The target was a siphovirus-type tail component C-terminal domain-containing protein from Bacillota: MRWIEMAQTNEVTVKGTADTAPYITAVIKNEIPYMQLSCRNEVLRIHYNFKKNDVVKIDFDKRKVFINNRLQMETVDLRYADFFKLDPGYNEIKTVPTMQLEVEYTERWL

The starting binder was an antibody Fv: VH: EVQLVQSGAEVKKPGASVKVSCKASGYTDTRSDMHWVRQAPGQGLEWIGGINPFFNEAFYRRKFQGRVTMTADTSTSTVYMELSSLRSEDTAVYYCARPRGGLIFYLRYWGQGTLVTVSS VL: DVQVTQSPSSLSASVGDRVTITCRSSQSRRSRRAKRRRSWYLHKPGKAPQLLIYEASNRASGVPDRFSGSGSGTDFTLTISSLQPEDFATYYCQQFNGLSRTFGQGTKVEIK

Structure prediction before any mutation:
Amino acid sequence: MRWIEMAQTNEVTVKGTADTAPYITAVIKNEIPYMQLSCRNEVLRIHYNFKKNDVVKIDFDKRKVFINNRLQMETVDLRYADFFKLDPGYNEIKTVPTMQLEVEYTERWL
Amino acid sequence: EVQLVQSGAEVKKPGASVKVSCKASGYTDTRSDMHWVRQAPGQGLEWIGGINPFFNEAFYRRKFQGRVTMTADTSTSTVYMELSSLRSEDTAVYYCARPRGGLIFYLRYWGQGTLVTVSS
Amino acid sequence: DVQVTQSPSSLSASVGDRVTITCRSSQSRRSRRAKRRRSWYLHKPGKAPQLLIYEASNRASGVPDRFSGSGSGTDFTLTISSLQPEDFATYYCQQFNGLSRTFGQGTKVEIK
Repeated sequence: MRWIEMAQTNEVTVKGTADTAPYITAVIKNEIPYMQLSCRNEVLRIHYNFKKNDVVKIDFDKRKVFINNRLQMETVDLRYADFFKLDPGYNEIKTVPTMQLEVEYTERWL
Repeated sequence: EVQLVQSGAEVKKPGASVKVSCKASGYTDTRSDMHWVRQAPGQGLEWIGGINPFFNEAFYRRKFQGRVTMTADTSTSTVYMELSSLRSEDTAVYYCARPRGGLIFYLRYWGQGTLVTVSS
Repeated sequence: DVQVTQSPSSLSASVGDRVTITCRSSQSRRSRRAKRRRSWYLHKPGKAPQLLIYEASNRASGVPDRFSGSGSGTDFTLTISSLQPEDFATYYCQQFNGLSRTFGQGTKVEIK
């Protein structure tokens, strides 16, 4: 059975002994022309004319970006296309602009 | 083409605050951050923090959190860094610097530097 | 915090010498794009720092071809193939980490 953890933005403590790719959801609060997520030195940047209440879902395992349930891979900035994994233990995900994230992951025990 | 011009040198006493400005010419990309880097005498370069002027959102090295505030005035293409509760070890040359265009990993353009001296 | 260890801290060399400066990052174990996060700067007293190398190996505009950068993973290097009188300066590496940046402690290159 998979473990699914929901976390507030910026900090997530990952249970398990192996790295895991997150599934991240964000709800856009203000009109913005791009958003960016980073963990350690890896960066994902998405260019889109986001409107209030747009829902962004990012499958880091499958390297897919969905905006309002539509696949939107052309939005990914090729200079910043790092679909990162989370380490076991403490992780901080930084965003531009500041936003809340819902972070889901599968616990991996080896 | 991008030029960064900083405010002039400052002499301050311990416990005071200093506010340094950095005005950009040719500033056309609202996605580019402005960063602040300092060098104390005999020391290396130290990153202080940065600000995204479009979102008016600043991010600071933990060492400086609580003492530094960065703000942006997009109408004048000027970014400010204010450092409070000054100590003698804050004596340094303060540089603003920014990436080229939307590239975020390296600092292409640098201001001329602002000497801040903290002495009793 | 990410640490970047730069060596040597100083060196003395003659015009025409080959000089190599090394940086090692404490946190690069998963960076598939590590070289995009690395850059080198030259700094002379009284002047602003100057970008020399970006993305680990690309020379910035106007930088002579005697400067080259290499490396990936945790280690990266700056090489000056034939040192010139104008090359005495302090050199810094820099690594991006999220929104933050870490500079190496610097290498002072002095011409004999």

Residues are numbered sequentially along each chain, with antibody residues labelled heavy or light. All structures and binding effects described here were computed, not measured.

The site spanned strands and loops of the target. CDR-H2 lay against target Pro33, Tyr34 and Val96 through Thr98, while CDR-H3 covered Val43 and Tyr80. The arginine-rich CDR-L1 faced target Asn41 and the acidic Asp19, Asp82 and Asp87, and CDR-L3 reached Arg40, Val43 and Lys94. Each variant was compared with the reference, the best design up to that point.

## Variant 1: light 34

Carrying light Ala34→Ser, the binder was predicted to bind more strongly than the starting design. Alanine had made no lasting contact, and serine only grazed target Asn41. Elsewhere, the backbone of light Asn97 gained a hydrogen bond to target Lys94, so the benefit may have been indirect. This variant became the reference.

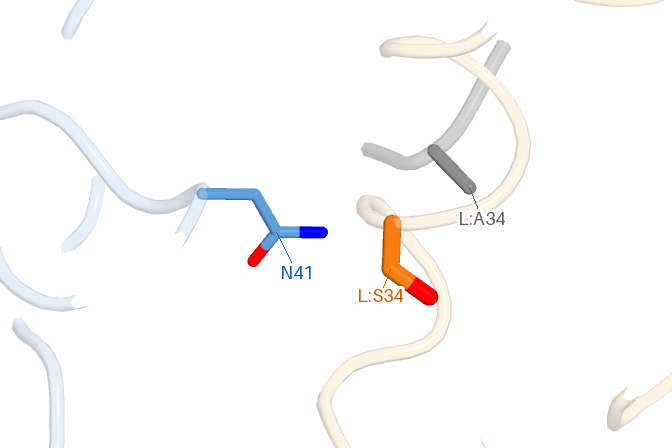
Light Ala34→Ser, with the old side chain in gray, the new one in orange and target Asn41 in blue. Throughout, dashed lines are the polar contacts of just the one model drawn; only those that persist from model to model count as bonds in the text.

## Variant 2: light 27

With light Gln27→Thr, predicted binding held steady. The shorter threonine lost glutamine's packing against target Arg40, while light Arg29 settled against target Asp87, perhaps compensating. The reference was unchanged.

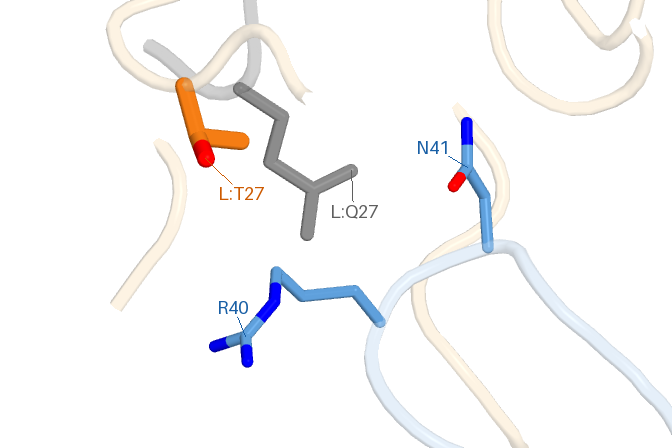
Light Gln27→Thr beside target Arg40 and Asn41.

## Variant 3: light 96

Light Phe96→Arg severely hindered modelled binding and was dropped. The phenyl ring had rested on target Asn41 and Val43, whereas the arginine variant could not be placed reliably. A flexible, charged side chain was probably a poor cover for the nonpolar valine.

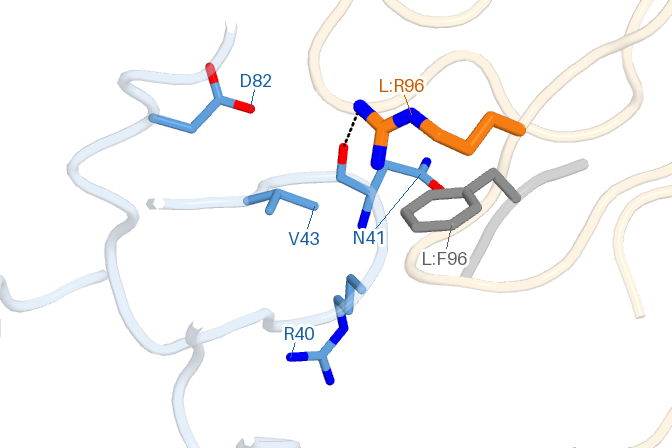
Light Phe96→Arg with target Arg40, Asn41, Val43 and Asp82.

## Variant 4: light 33

Carrying light Arg33→Pro, the binder formed a far weaker predicted interaction than the reference. Arginine had made a salt bridge with target Asp82, despite the like charge of target Arg63 nearby. Proline removes that charge and restricts the backbone, either of which could explain why no dependable pose emerged. Arginine stayed.

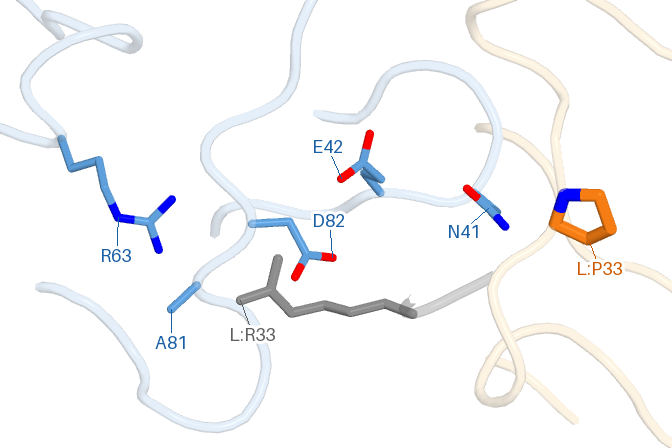
Light Arg33→Pro, overlaid on the reference pose, near target Glu42, Arg63 and Asp82.

## Variant 5: light 96 and 98

With light Phe96→Leu/Gly98→Leu, computed binding weakened sharply, and the pair was discarded. The substitutions removed the ring over target Asn41 and Val43 and added bulk where glycine had made a backbone-to-backbone hydrogen bond with target Arg40. The resulting complex was too uncertain to reveal new contacts.

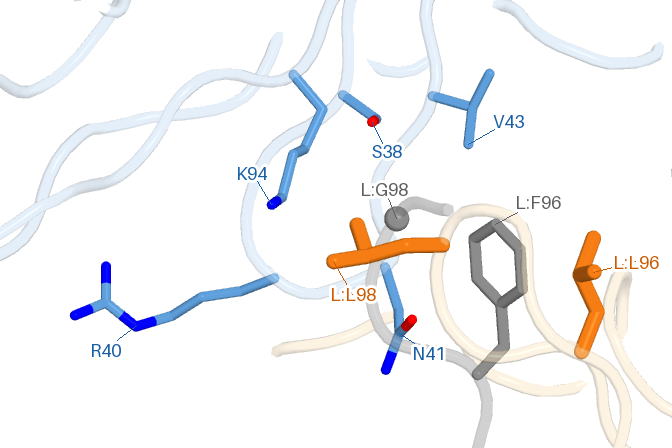
Light Phe96→Leu/Gly98→Leu among target Ser38, Arg40, Asn41, Val43 and Lys94.

## Variant 6: heavy 105 and light 100

Heavy Phe105→Trp/light Ser100→Gln greatly hindered predicted binding and was not kept. Phenylalanine had lain against target Val43 and Tyr80, and serine had hydrogen-bonded to target Lys94. Both replacements are larger, so crowding was plausible, but no trustworthy pose was obtained and neither was tested alone.

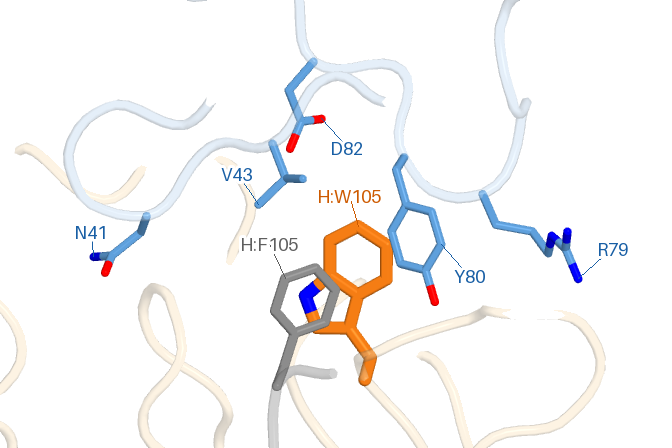
Heavy Phe105→Trp near target Val43, Arg79 and Tyr80.

## Variant 7: heavy 52 and 103

Carrying heavy Asn52→Leu/Leu103→Asp, the binder roughly matched the reference in predicted strength and did not replace it. Heavy 52 traded a hydrogen bond to target Tyr34 for nonpolar contact with target Val96. Heavy 103 lost its packing on target Arg79 and its backbone hydrogen bond to target Tyr80, which it now only brushed. The changes may have been minor or offset each other.

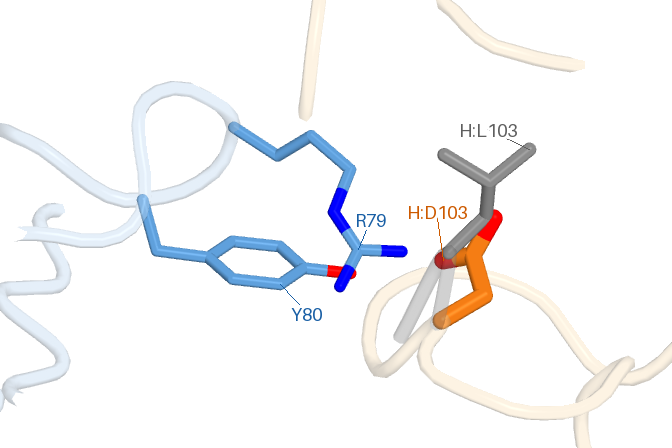
Heavy Leu103→Asp beside target Arg79 and Tyr80.

## Variant 8: heavy 52 and 104

With heavy Asn52→Leu/Ile104→Ser, modelled binding weakened, and the reference stood. Leucine again exchanged target Tyr34 for Val96. Serine hydrogen-bonded to target Tyr80 but gave up isoleucine's packing on that ring and on target Val43. The binder shifted, losing contacts from heavy Gly102, light Gln27 and light Asn97. Since variant 7 had tolerated the same leucine, the serine was the likelier cause, though it was not isolated.

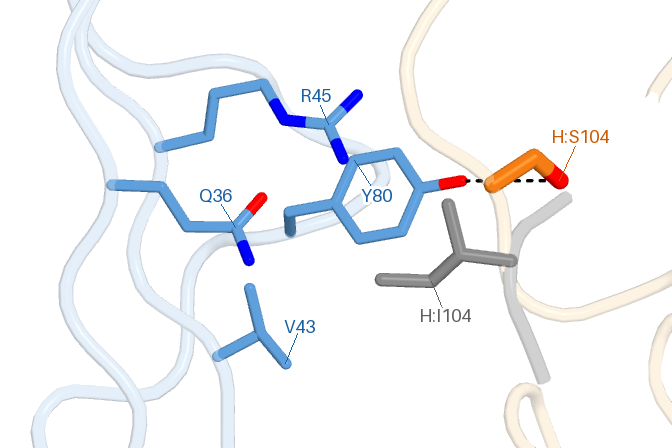
Heavy Ile104→Ser with target Gln36, Val43, Arg45 and Tyr80.

## Variant 9: light 96

Light Phe96→Leu alone strongly hindered computed binding and was set aside. Without the ring on target Asn41 and Val43, the binder again had no well-defined placement. This substitution was enough to account for variant 5, leaving the effect of light Gly98→Leu unknown. Because nonpolar leucine fared badly, as arginine had, the flat aromatic shape probably mattered.

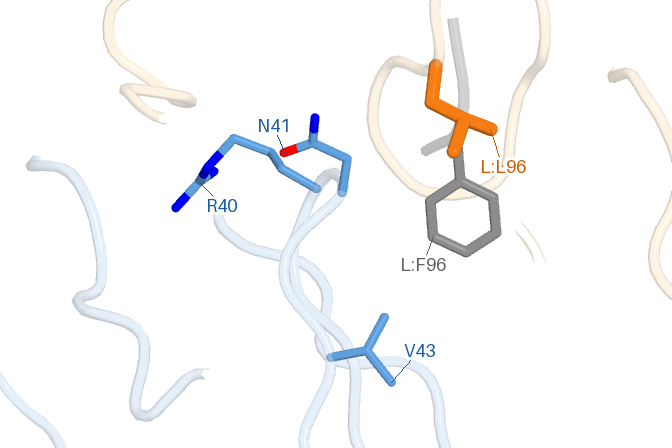
Light Phe96→Leu beside target Arg40, Asn41 and Val43.

## Variant 10: heavy 54 and 103

Carrying heavy Phe54→Tyr/Leu103→Ser, the binder formed a stronger predicted interaction and became the reference. Tyrosine preserved the ring contact with target Pro33. Serine lost leucine's contact with target Arg79 and the backbone bond to target Tyr80, only skimming the latter, but the heavy Gly101 backbone gained a hydrogen bond to target Arg79. A smaller residue may have let CDR-H3 settle differently, although neither substitution could be credited alone.

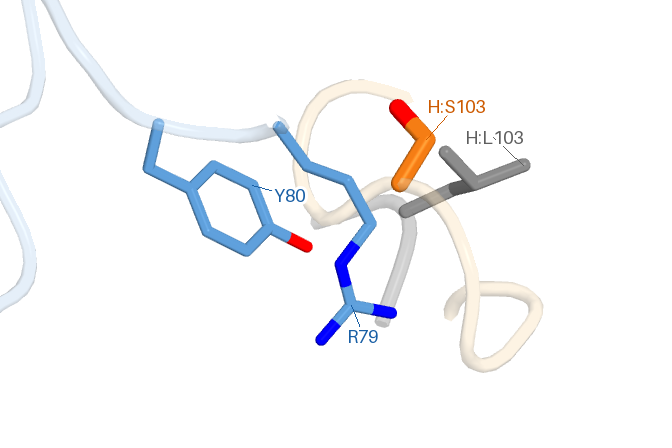
Heavy Leu103→Ser beside target Arg79 and Tyr80.

## Variant 11: heavy 29 and light 30

With heavy Asp29→Phe/light Arg30→Ala, predicted binding improved, and both were carried forward. Neither original residue had a persistent target contact in the reference. Phenylalanine made none either, and alanine scarcely reached target Asn41. Heavy Arg31, heavy Gly101 and light Asn97 even lost interactions, so the contacts did not explain the gain.

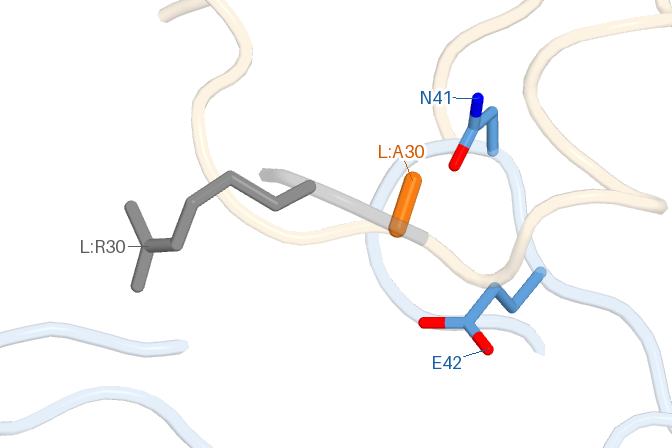
Light Arg30→Ala near target Asn41 and Glu42, with the previous binder overlaid on the new pose.

## Variant 12: heavy 57 and light 34

Heavy Glu57→Gln/light Ser34→Thr was about neutral for modelled binding and was not adopted. Like glutamate, glutamine touched target Pro97 and hydrogen-bonded to Thr98, but its bond to the target backbone moved from Thr98 to Thr95. Serine by now hydrogen-bonded to target Asn41; threonine did so through its backbone and leaned on target Glu42. Similar polar contacts seemed to stand in for one another.

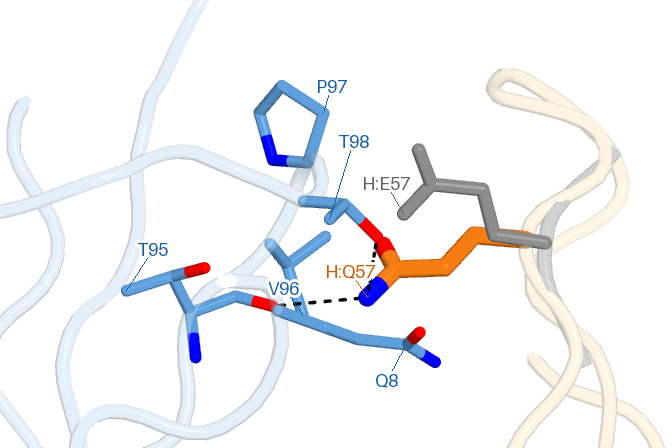
Heavy Glu57→Gln along target Thr95, Val96, Pro97 and Thr98.

## Variant 13: light 34

Carrying light Ser34→His, the binder was expected to bind about as well as the reference. Histidine bonded to target Asn41 through its backbone, hydrogen-bonded to Glu42 and touched Asp82. Light Arg33 gained a salt bridge to target Asp19, but light Arg29 lost one to target Asp87, and light Arg37 lost its bond to the target Asn41 backbone. Gains and losses apparently balanced, and serine stayed.

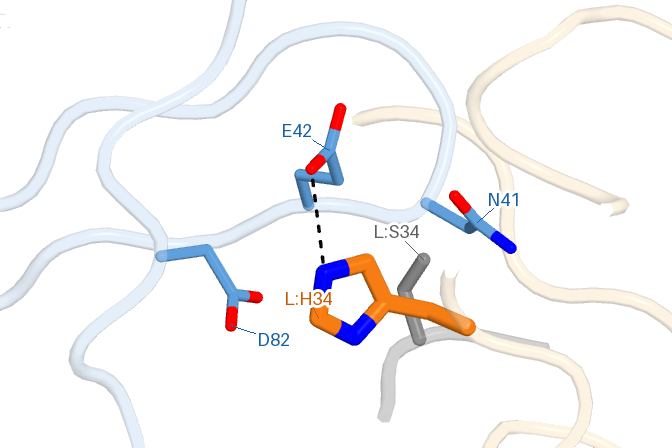
Light Ser34→His with target Asn41, Glu42 and Asp82.

## Variant 14: light 38

With light Arg38→Leu, computed binding improved, giving a new reference. Neither side chain consistently reached the target, so contacts offered no explanation. Removing a charge from this very basic loop may have steadied its shape.

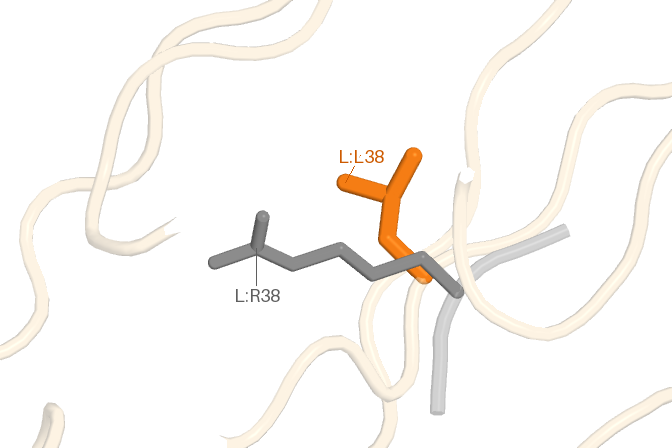
Light Arg38→Leu, with no target residue close enough to draw.

## Variant 15: heavy 102 and light 30

Heavy Gly102→Gln/light Ala30→Lys hindered predicted binding and was dropped. Glutamine kept glycine's backbone hydrogen bond to target Tyr80, and lysine lay against target Asp19, whereas alanine had grazed Asp87. These contacts did not account for the decline, though lost glycine flexibility or added positive charge might have contributed.

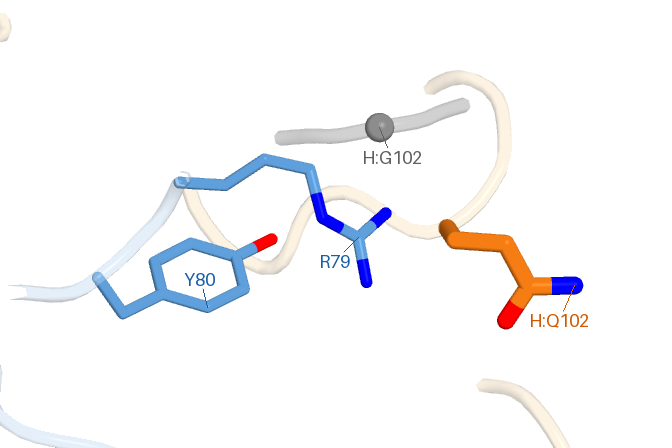
Heavy Gly102→Gln beside target Arg79 and Tyr80.

## Variant 16: light 37 and 99

Carrying light Arg37→Leu/Leu99→Glu, the binder formed a far weaker modelled interaction, and the reference was retained. Leucine at light 37 touched target Asn41 but lacked arginine's hydrogen bond to its backbone and salt bridge to target Asp82. Glutamate at light 99 stayed against target Lys94 but lost Val96. The binder shifted and, despite new polar contacts, heavy Phe55, heavy Phe105 and light Phe96 each lost some packing. Either substitution could have been responsible.

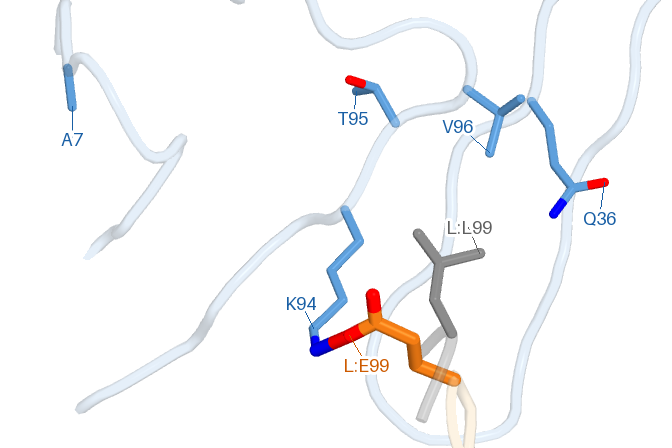
Light Leu99→Glu near target Gln36, Lys94, Thr95 and Val96.

## The resulting design

The best design was variant 14, predicted to bind far better than the start. It combined heavy Asp29→Phe/Phe54→Tyr/Leu103→Ser with light Arg30→Ala/Ala34→Ser/Arg38→Leu.

Its sequence was: VH: EVQLVQSGAEVKKPGASVKVSCKASGYTFTRSDMHWVRQAPGQGLEWIGGINPYFNEAFYRRKFQGRVTMTADTSTSTVYMELSSLRSEDTAVYYCARPRGGSIFYLRYWGQGTLVTVSS VL: DVQVTQSPSSLSASVGDRVTITCRSSQSRASRRSKRRLSWYLHKPGKAPQLLIYEASNRASGVPDRFSGSGSGTDFTLTISSLQPEDFATYYCQQFNGLSRTFGQGTKVEIK

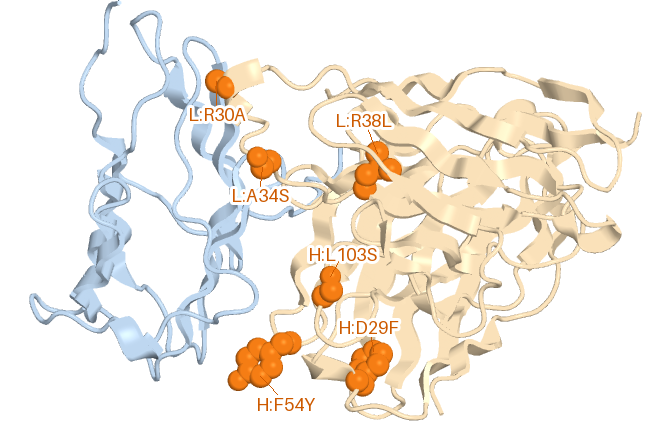
The final complex, with the target in pale blue, the binder in pale orange and the substituted side chains as orange spheres.

## What the predictions favored

The predictions favored nonpolar cover over target Val43 and Tyr80, supplied by light Phe96, heavy Ile104 and heavy Phe105. The evidence was clearest for an aromatic ring at light 96. Heavy Tyr54 and Phe55 added ring packing around target Pro33, light Leu99 covered target Val96, and a polar residue at heavy 57 bonded to target Thr98. Glycines at heavy 102 and light 98 contributed backbone hydrogen bonds.

Positive charge appeared useful where it had an acidic partner, as at light Arg33 and Arg37, while better-scoring designs had uncharged residues at light 30 and 38. Light 34 accepted several polar side chains. The predictions argued against replacing light Phe96 or putting proline at light 33. Less certainly, because the substitutions came in pairs, they disfavored a small polar residue at heavy 104, extra bulk at heavy 102, heavy 105 or light 100, loss of charge at light 37 and an acid at light 99.